# Minibinder design against a RimI-like acetylase

The target was the ribosomal protein S18 acetylase RimI-like enzyme from Methylobacteriaceae, possibly just one domain of it.

Target sequence: MTTNTVSLRRARAADAAGLSAVFDAAWREAYQGIIPGIALERFLARRGPETWRSMIGGGRGLAVIAFGEQVAGYAAYGQVRDRTMRADGEIDELYIAPEFQGLGLGTRLFRAVRNDLIDRGLNRIGVWALADNPRARGFYEGLGGVAGPESVERVSGICLPKIGYLFA

The site brought together the target's N-terminal segment, a turn between two strands, and a nearby helix–loop–helix stretch. The design began as a 70-residue helical minibinder.

Starting sequence: SNELIEDIMRRAGGLPSARFTKKEEEDFKKMFLDFLKDLGITDYSDPENQEKMLKIARLIAKQVKRRRNQ

A model of the two together, with the target as the first chain:
Amino acid sequence: MTTNTVSLRRARAADAAGLSAVFDAAWREAYQGIIPGIALERFLARRGPETWRSMIGGGRGLAVIAFGEQVAGYAAYGQVRDRTMRADGEIDELYIAPEFQGLGLGTRLFRAVRNDLIDRGLNRIGVWALADNPRARGFYEGLGGVAGPESVERVSGICLPKIGYLFA
Amino acid sequence: SNELIEDIMRRAGGLPSARFTKKEEEDFKKMFLDFLKDLGITDYSDPENQEKMLKIARLIAKQVKRRRNQ
């Protein structure tokens, strides 16, 4: 009735292992075939549970969407860091683990994060999507995002083009 | 109806195996229906919804099994 459905909340220390698992699964799905496997594994190894605990304690927003007791996805967000975005707030990462995809959880997480950014006075929001990830681009376009800014994402020294989606 | 819900739960691989008591099956069904409502799934006869329902039932079954092993 309450804790046995989908929930949205701020990440906490107990989520570190679940966040690490979502990160590993979602990033393997997103980057497989885009970067060499050794580069992907090197990047994934840098974000174990201890790194997630540090991120939870940091100053940047970190939201969790949970399916029952299990962390199903996360978003990292805050004030814009990449000035190319030309926005007030930025969603750095938004991922749903593959096994939880297709249930509308990404949309719920995005809306919650956007509301939190607005509550913090960050009304114009941008989200980066890899240029070579049409599913992510379609997701943000479907939510009303308008493509404009361009930048690069660096993953283990490999530069990947990305497109910024702006939400008024 | 009940029969469709129970068929999907059976196809999810967790029920009606000898792994769950009758009480546990009832609790599972209630949790499953609560998730369907929360996720906005109301037309159980729609094939696309049935695919989601099966996925949801499998996810719940995994969590119930994990609780029992703790």

The binder's third and fourth helices faced the target's Asn4 to Val6, Phe67 to Gln70, and several residues from Glu99 to Arg108. All structures and binding effects here were computed, not measured, and may be mistaken. Every swap was made in the binder, and each round was compared with the best design so far, called the reference.

Round 1. Phe35, which rested in the third helix against the target's Asn4, Thr5, Val6 and Phe67, was swapped to Met. Computationally, this binder bound better than the starting design, and it became the reference. Met35 touched only Thr5 and Phe67. The shorter reach did not explain the gain, but a flexible hydrophobic chain may have fitted more easily than a rigid ring.

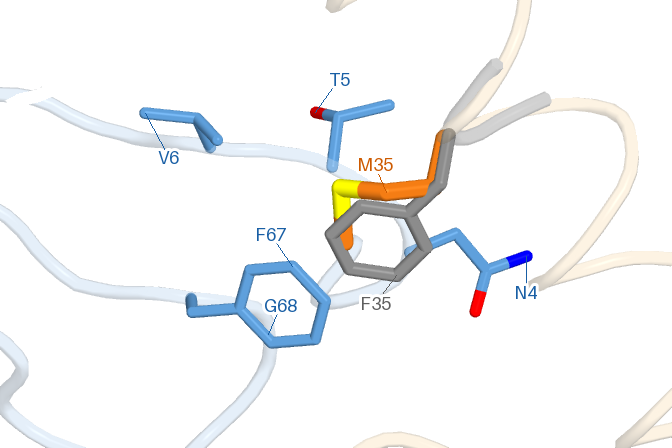
Phe35 to Met near target Asn4, Thr5, Val6 and Phe67, with the old side chain gray, the new one orange and target residues blue. In every panel, a dashed line is a polar contact in that particular model; some don't hold up in repeat predictions, and the text doesn't count them.

Round 2. The swaps were Met31 to Asp, Asp34 to Met and Asp38 to Val, all in the third helix. Met31 and Asp34 had contacted target Asn4; Asp38 had touched target Thr5, hydrogen-bonded to the Val6 backbone and formed a salt bridge with Arg108. Predicted affinity decreased, and the reference stayed. Asp31 hydrogen-bonded to Asn4, but Met34 gave up such a bond and Val38 could not keep the salt bridge. Those polar losses probably outweighed the new bond.

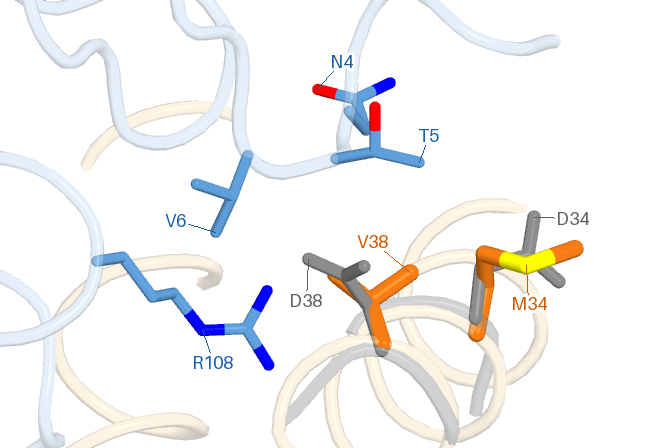
Asp38 to Val and Asp34 to Met, with target Asn4, Thr5, Val6 and Arg108.

Round 3. Arg66, in the fourth helix and only grazing target Gln70, was swapped to Ala. In the prediction this made little difference to binding, and the swap was not kept. Ala66 had no lasting target contact, suggesting that the long arginine had contributed little at this edge of the site.

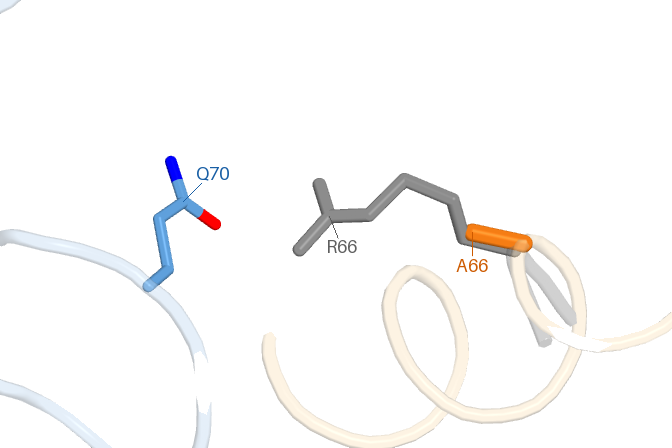
Arg66 to Ala, with target Gln70.

Round 4. The swaps were Ser1 to Asn, Leu15 to Glu and Ile60 to Val. Only Ile60, in the fourth helix, had touched the target, at Phe67. The modelled binder compared favorably with the reference and replaced it. Val60 kept that contact, while the binder's Met35 now reached target Asn4 and its Gln63 reached Phe67. Asn1 and Glu15 stayed off the interface. The smaller valine may have let the helices settle closer, though no single swap could be credited.

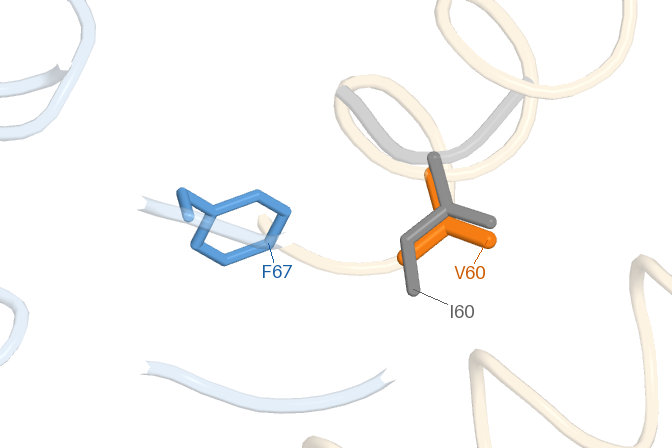
Ile60 to Val, with target Phe67.

Round 5. The swaps were Asp38 to Arg, Arg66 to Glu and Arg67 to Ile. The old residues had paired with the target's Arg108, Gln70 and Glu69 respectively, and Arg67 had also hydrogen-bonded to Asn4. Predicted affinity fell sharply, so the reference stood. Arg38 placed a positive charge beside target Arg108, Glu66 lost contact, and Ile67 touched only target Met1. Losing two salt bridges while adding repulsion was the likely cause.

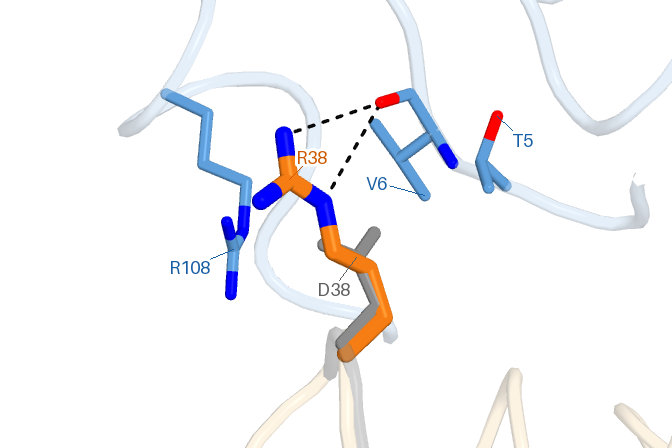
Asp38 to Arg, with target Thr5, Val6 and Arg108.

Round 6. The swaps were Lys30 to Phe, Met31 to Glu and Arg67 to Phe. Lys30 had brushed target Asn4, Met31 had lain against it, and Arg67 had bonded to Asn4 and Glu69. The set was a large predicted loss for binding and was dropped. Glu31 hydrogen-bonded to Asn4, but the binder's Asp34 lost its own bond there. Phe30 made no steady contact, and the binder's new Phe67 hardly reached Glu69. The missing salt bridge probably contributed.

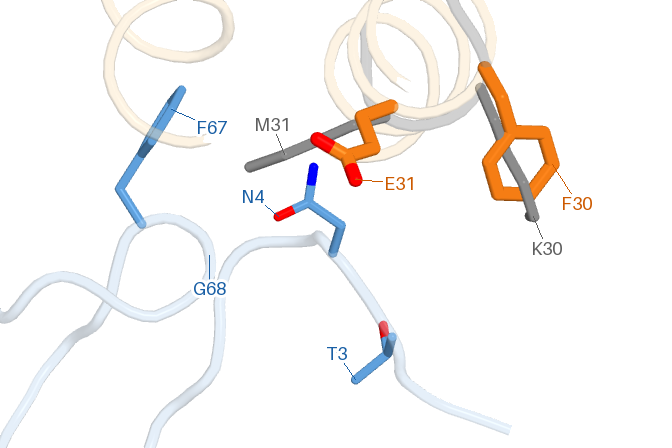
Met31 to Glu and Lys30 to Phe, with target Thr3, Asn4, Phe67 and Gly68.

Round 7. The swaps were Pro16 to Leu and Ser17 to Met in the second helix, and Phe28 to Tyr in the third. None of the old residues had steadily touched the target. Computationally, the binder outperformed the reference, and all three swaps were carried forward. The new residues also stayed off the interface, although the binder's Arg67 gained a hydrogen bond to the target's Thr3 backbone and its Gln63 left target Phe67. Any benefit was presumably indirect, perhaps through the binder's own fold.

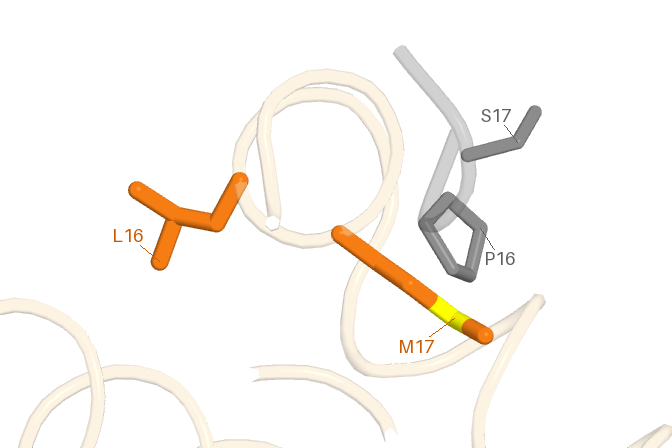
Pro16 to Leu and Ser17 to Met, with the old binder laid onto the new pose and no target residue near enough to draw.

Round 8. The swaps were Met31 to Phe, Asp34 to Leu and Leu39 to Tyr. The first two had contacted target Asn4, while Leu39 had skimmed the target's Val6, Leu103, Leu105 and Arg108. Modelled affinity dropped steeply, and the reference was retained. Phe31 still touched Asn4, but Leu34 could not hydrogen-bond to it. Tyr39 engaged Val6 and Leu103, while the binder's Ile56 lost Leu103 and its Asp38 lost the Val6 backbone bond. The larger ring may have displaced its neighbors.

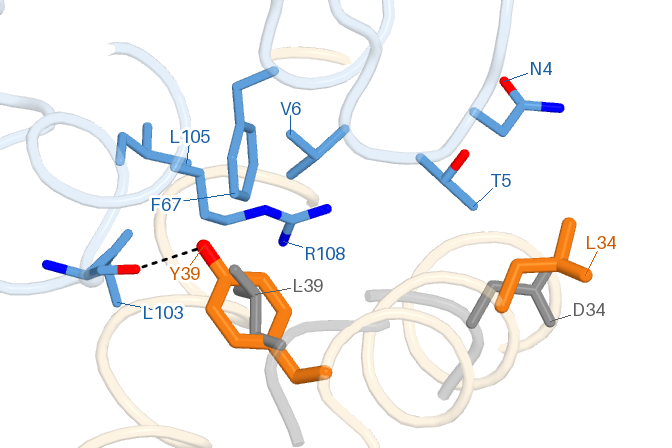
Leu39 to Tyr and Asp34 to Leu, with target Asn4, Thr5, Val6, Leu103 and Leu105.

Round 9. The swaps were Asp38 to Gln, Gln63 to Lys and Arg66 to Tyr. Asp38 had paired with target Arg108, Gln63 had lain against target Gly68 and bonded to the Glu69 backbone, and Arg66 had bonded to Gln70. The predictions made this a heavy loss for binding, and nothing was kept. Gln38 retained the Val6 backbone bond but no salt bridge, Lys63 shifted to target Phe67 and Gln70, and Tyr66 lost contact. The binder's Met31 and Asp34 both left Asn4. Neutralizing position 38 was a plausible contributor.

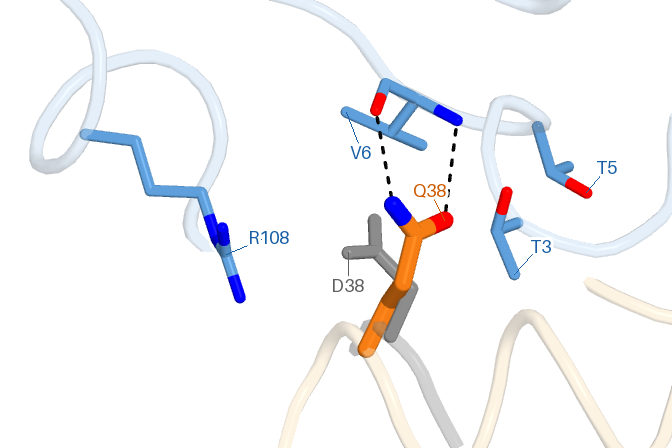
Asp38 to Gln, with target Thr3, Thr5, Val6 and Arg108.

Round 10. Ile56, which sat in the fourth helix against target Leu103, was swapped to Val. The computed binding was comparable to that of the reference, which remained in place. Val56 still touched Leu103, so this hydrophobic contact apparently did not need isoleucine's extra carbon.

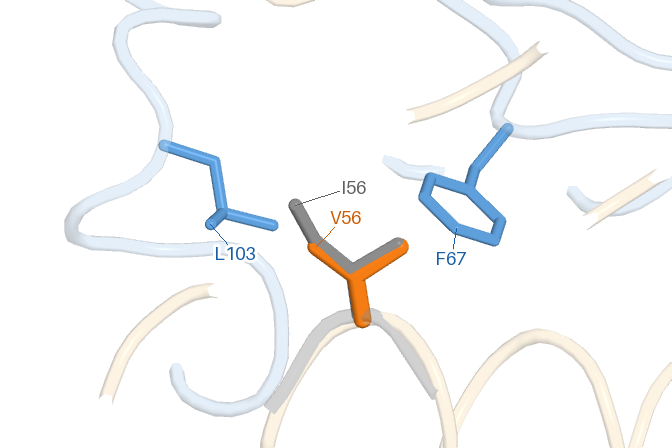
Ile56 to Val, with target Phe67 and Leu103.

Round 11. Asp38, in contact with the target's Thr5, Val6 backbone and Arg108, was swapped to His. Predicted affinity decreased greatly, and Asp38 stayed. His38 hydrogen-bonded to both the Val6 backbone and Arg108 but formed no salt bridge. The binder's Asp34 also lost target Asn4, and its Arg67 lost the Thr3 bond. This lone swap suggested that hydrogen bonding could not substitute for a compact, negatively charged side chain here.

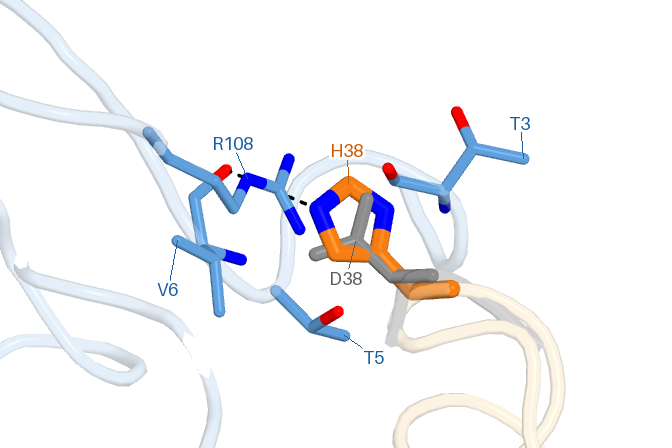
Asp38 to His, with target Thr3, Thr5, Val6 and Arg108.

Round 12. The swaps were Leu39 to Phe, Leu59 to Phe and Arg67 to Gln. Leu39 had lightly touched the patch around target Leu103, Leu59 had nestled against the target's Phe67, Glu99 and Phe100, and Arg67 had linked target Thr2, Thr3, Asn4 and Glu69. This was a major predicted setback for binding and was discarded. The binder could not be placed reliably, so its new contacts were unknown. Crowding by two rings and removal of a charge were both possible causes.

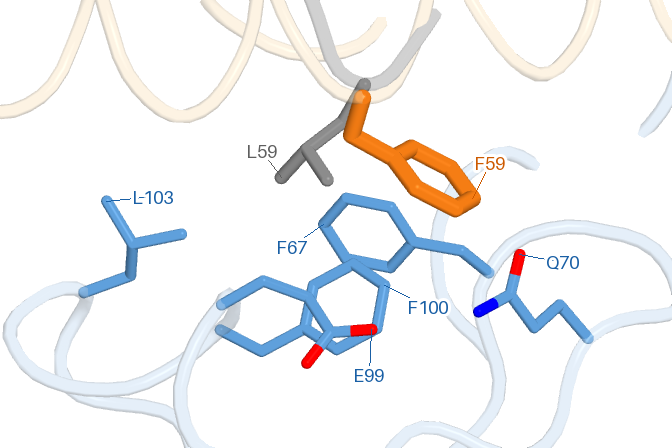
Leu59 to Phe, with target Phe67, Glu99, Phe100 and Leu103.

Round 13. The swaps were Asp38 to Thr, Gln63 to Tyr and Arg67 to Thr. Asp38 and Arg67 had formed salt bridges with the target's Arg108 and Glu69, and Gln63 had bonded to the Glu69 backbone. Computationally, the binder bound far less well than the reference, which was kept. Tyr63 preserved the backbone bond, but Thr38 was uncharged and Thr67 made no steady contact. The binder's Met31 and Asp34 left target Asn4. Removing both charge pairs probably drove much of the decline.

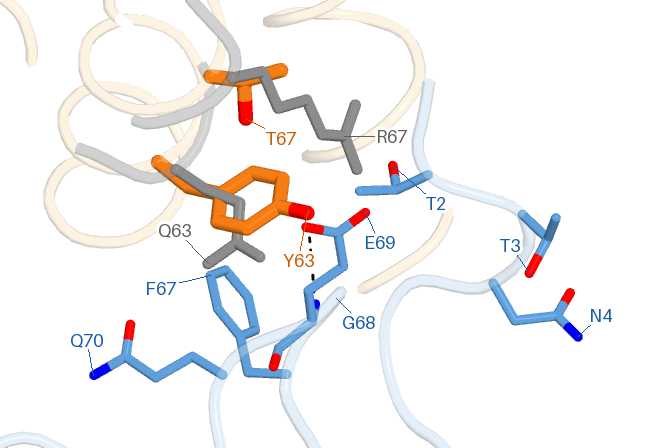
Gln63 to Tyr and Arg67 to Thr, with target Thr2, Asn4, Phe67, Gly68 and Glu69.

Round 14. The swaps were Met31 to Leu, Leu39 to Glu and Arg66 to Gly. The old residues had, respectively, touched target Asn4, grazed the patch around Leu103 and bonded to Gln70. Expected affinity fell a long way, leaving the reference unchanged. No trustworthy binding arrangement emerged, so the cause was uncertain. Glu39 may have brought a charge too near hydrophobic target residues, and Gly66 may have loosened the fourth helix.

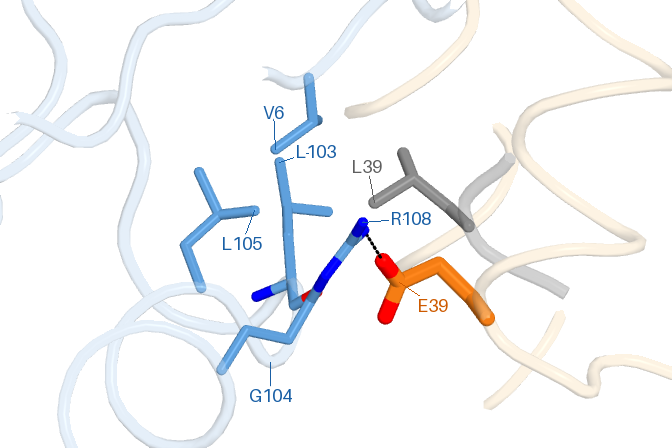
Leu39 to Glu, with target Val6, Leu103, Leu105 and Arg108.

Round 15. Arg67, near the end of the fourth helix, was swapped to Leu. It had touched target Thr2, hydrogen-bonded to the Thr3 backbone and Asn4, and paired with Glu69. The swap was a predicted loss for binding and was not adopted. Leu67 only brushed Thr2 and Glu69. With nothing else changed, the result suggested that this polar spot needed arginine's charge and hydrogen-bond donors.

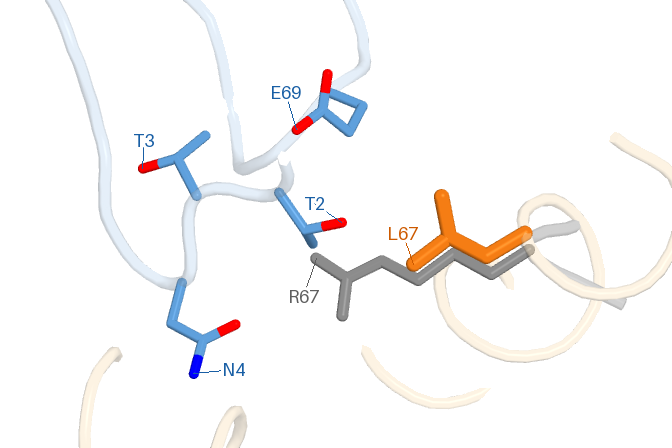
Arg67 to Leu, with target Thr2, Thr3, Asn4 and Glu69.

Round 16. The swaps were Lys22 to Glu, Met35 to Phe and Asp38 to Asn. Lys22 had been off the interface, Met35 had touched the target's Asn4, Thr5 and Phe67, and Asp38 had paired with Arg108. The modelled binder compared unfavorably with the reference and was set aside. Glu22 stayed clear of the target. Phe35 added target Gly68, but the binder's Gln63 and Arg67 lost hydrogen bonds. Asn38 kept the Thr5 and Val6 contacts without the salt bridge, again hinting that charge mattered beyond shape.

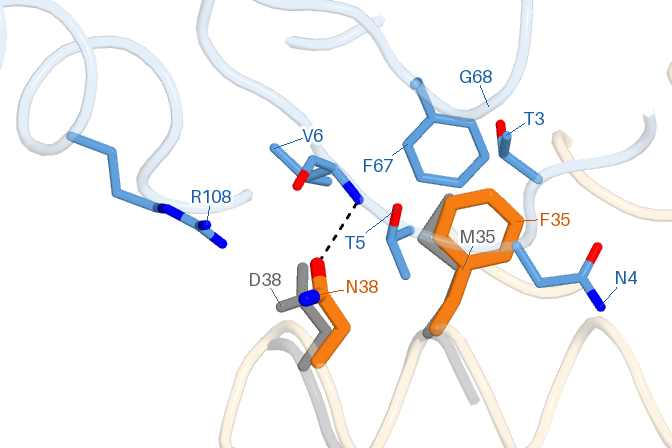
Met35 to Phe and Asp38 to Asn, with target Asn4, Thr5, Val6, Phe67 and Arg108.

Round 17. The swaps were Met35 to Phe, Leu59 to Ile and Arg66 to Ala. Met35 and Leu59 had both rested on target Phe67, Leu59 also on Glu99 and Phe100, and Arg66 had bonded to Gln70. Predicted affinity decreased, and the reference held. Phe35 again reached target Gly68, Ile59 lost Glu99, and Ala66 made no contact. The binder's Val60 left Phe67, and its Gln63 and Arg67 lost bonds to the target backbone. Since Ala66 alone had been neutral earlier, altered packing around Phe67 seemed the likelier cause.

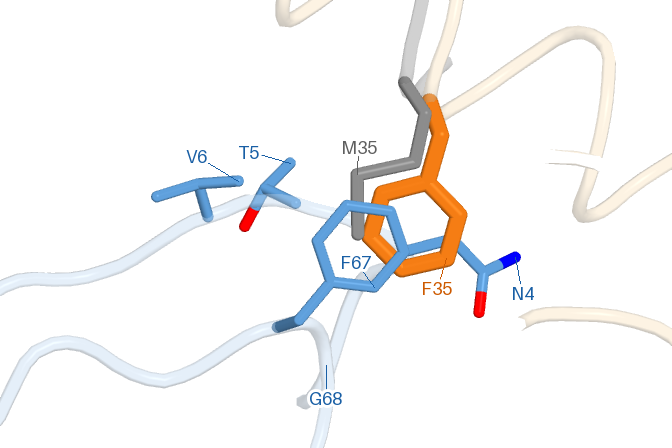
Met35 to Phe, with target Asn4, Thr5, Val6, Phe67 and Gly68.

Round 18. The swaps were Met31 to Ser, Asp34 to Ala and Arg66 to Trp. The first two had contacted target Asn4, and Arg66 had bonded to Gln70. By prediction, binding lost ground, and the swaps were dropped. Ser31 hydrogen-bonded to Asn4, but Ala34 could only touch it, the binder's Arg67 lost its Asn4 bond, and Trp66 found no steady partner. The new bond apparently did not compensate for those lost.

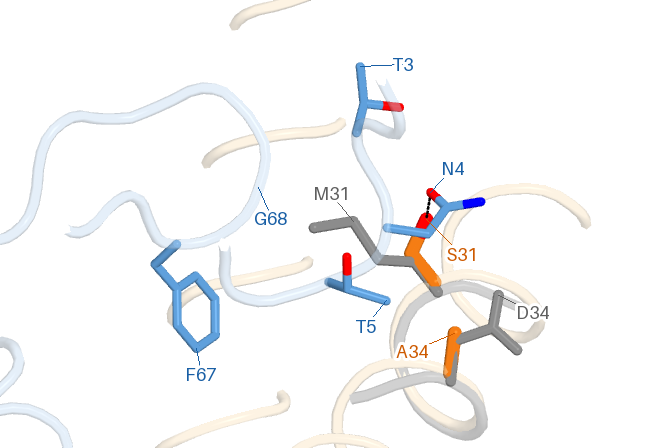
Met31 to Ser and Asp34 to Ala, with target Thr3, Asn4, Thr5, Phe67 and Gly68.

The best design overall came from round 7. It carried Ser1 to Asn, Leu15 to Glu, Pro16 to Leu, Ser17 to Met, Phe28 to Tyr, Phe35 to Met and Ile60 to Val. It was predicted to bind far better than the starting design, with a confidently modelled interface.

Final sequence: NNELIEDIMRRAGGELMARFTKKEEEDYKKMFLDMLKDLGITDYSDPENQEKMLKIARLVAKQVKRRRNQ

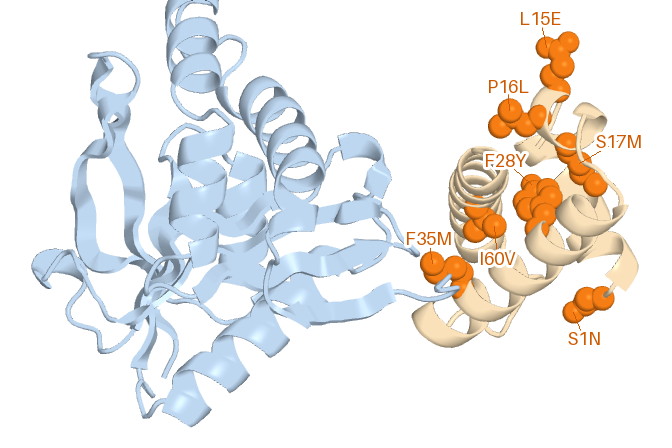
The final complex, with the target pale blue, the binder pale orange and side chains that differ from the start shown as orange spheres.

The predictions favored a modestly sized hydrophobic center held between two salt bridges. The binder's Asp38 paired with target Arg108, and its Arg67 paired with target Glu69 while also gripping the target's N-terminal segment. Single swaps supported both residues, and every design replacing either fared worse.

In the center, the predictions favored Met over Phe at binder position 35, with Leu59 and Val60 also against target Phe67. Either Ile or Val served at position 56, beside target Leu103. Binder Met31 and Asp34 at target Asn4, and Gln63 at the Glu69 backbone, appeared worth keeping, though they were only changed alongside other swaps. Position 66 tolerated Ala.

The changes to avoid were removing either salt bridge, placing positive charge beside target Arg108 and, less certainly, putting a ring or an acid at binder position 39 or a ring at position 59.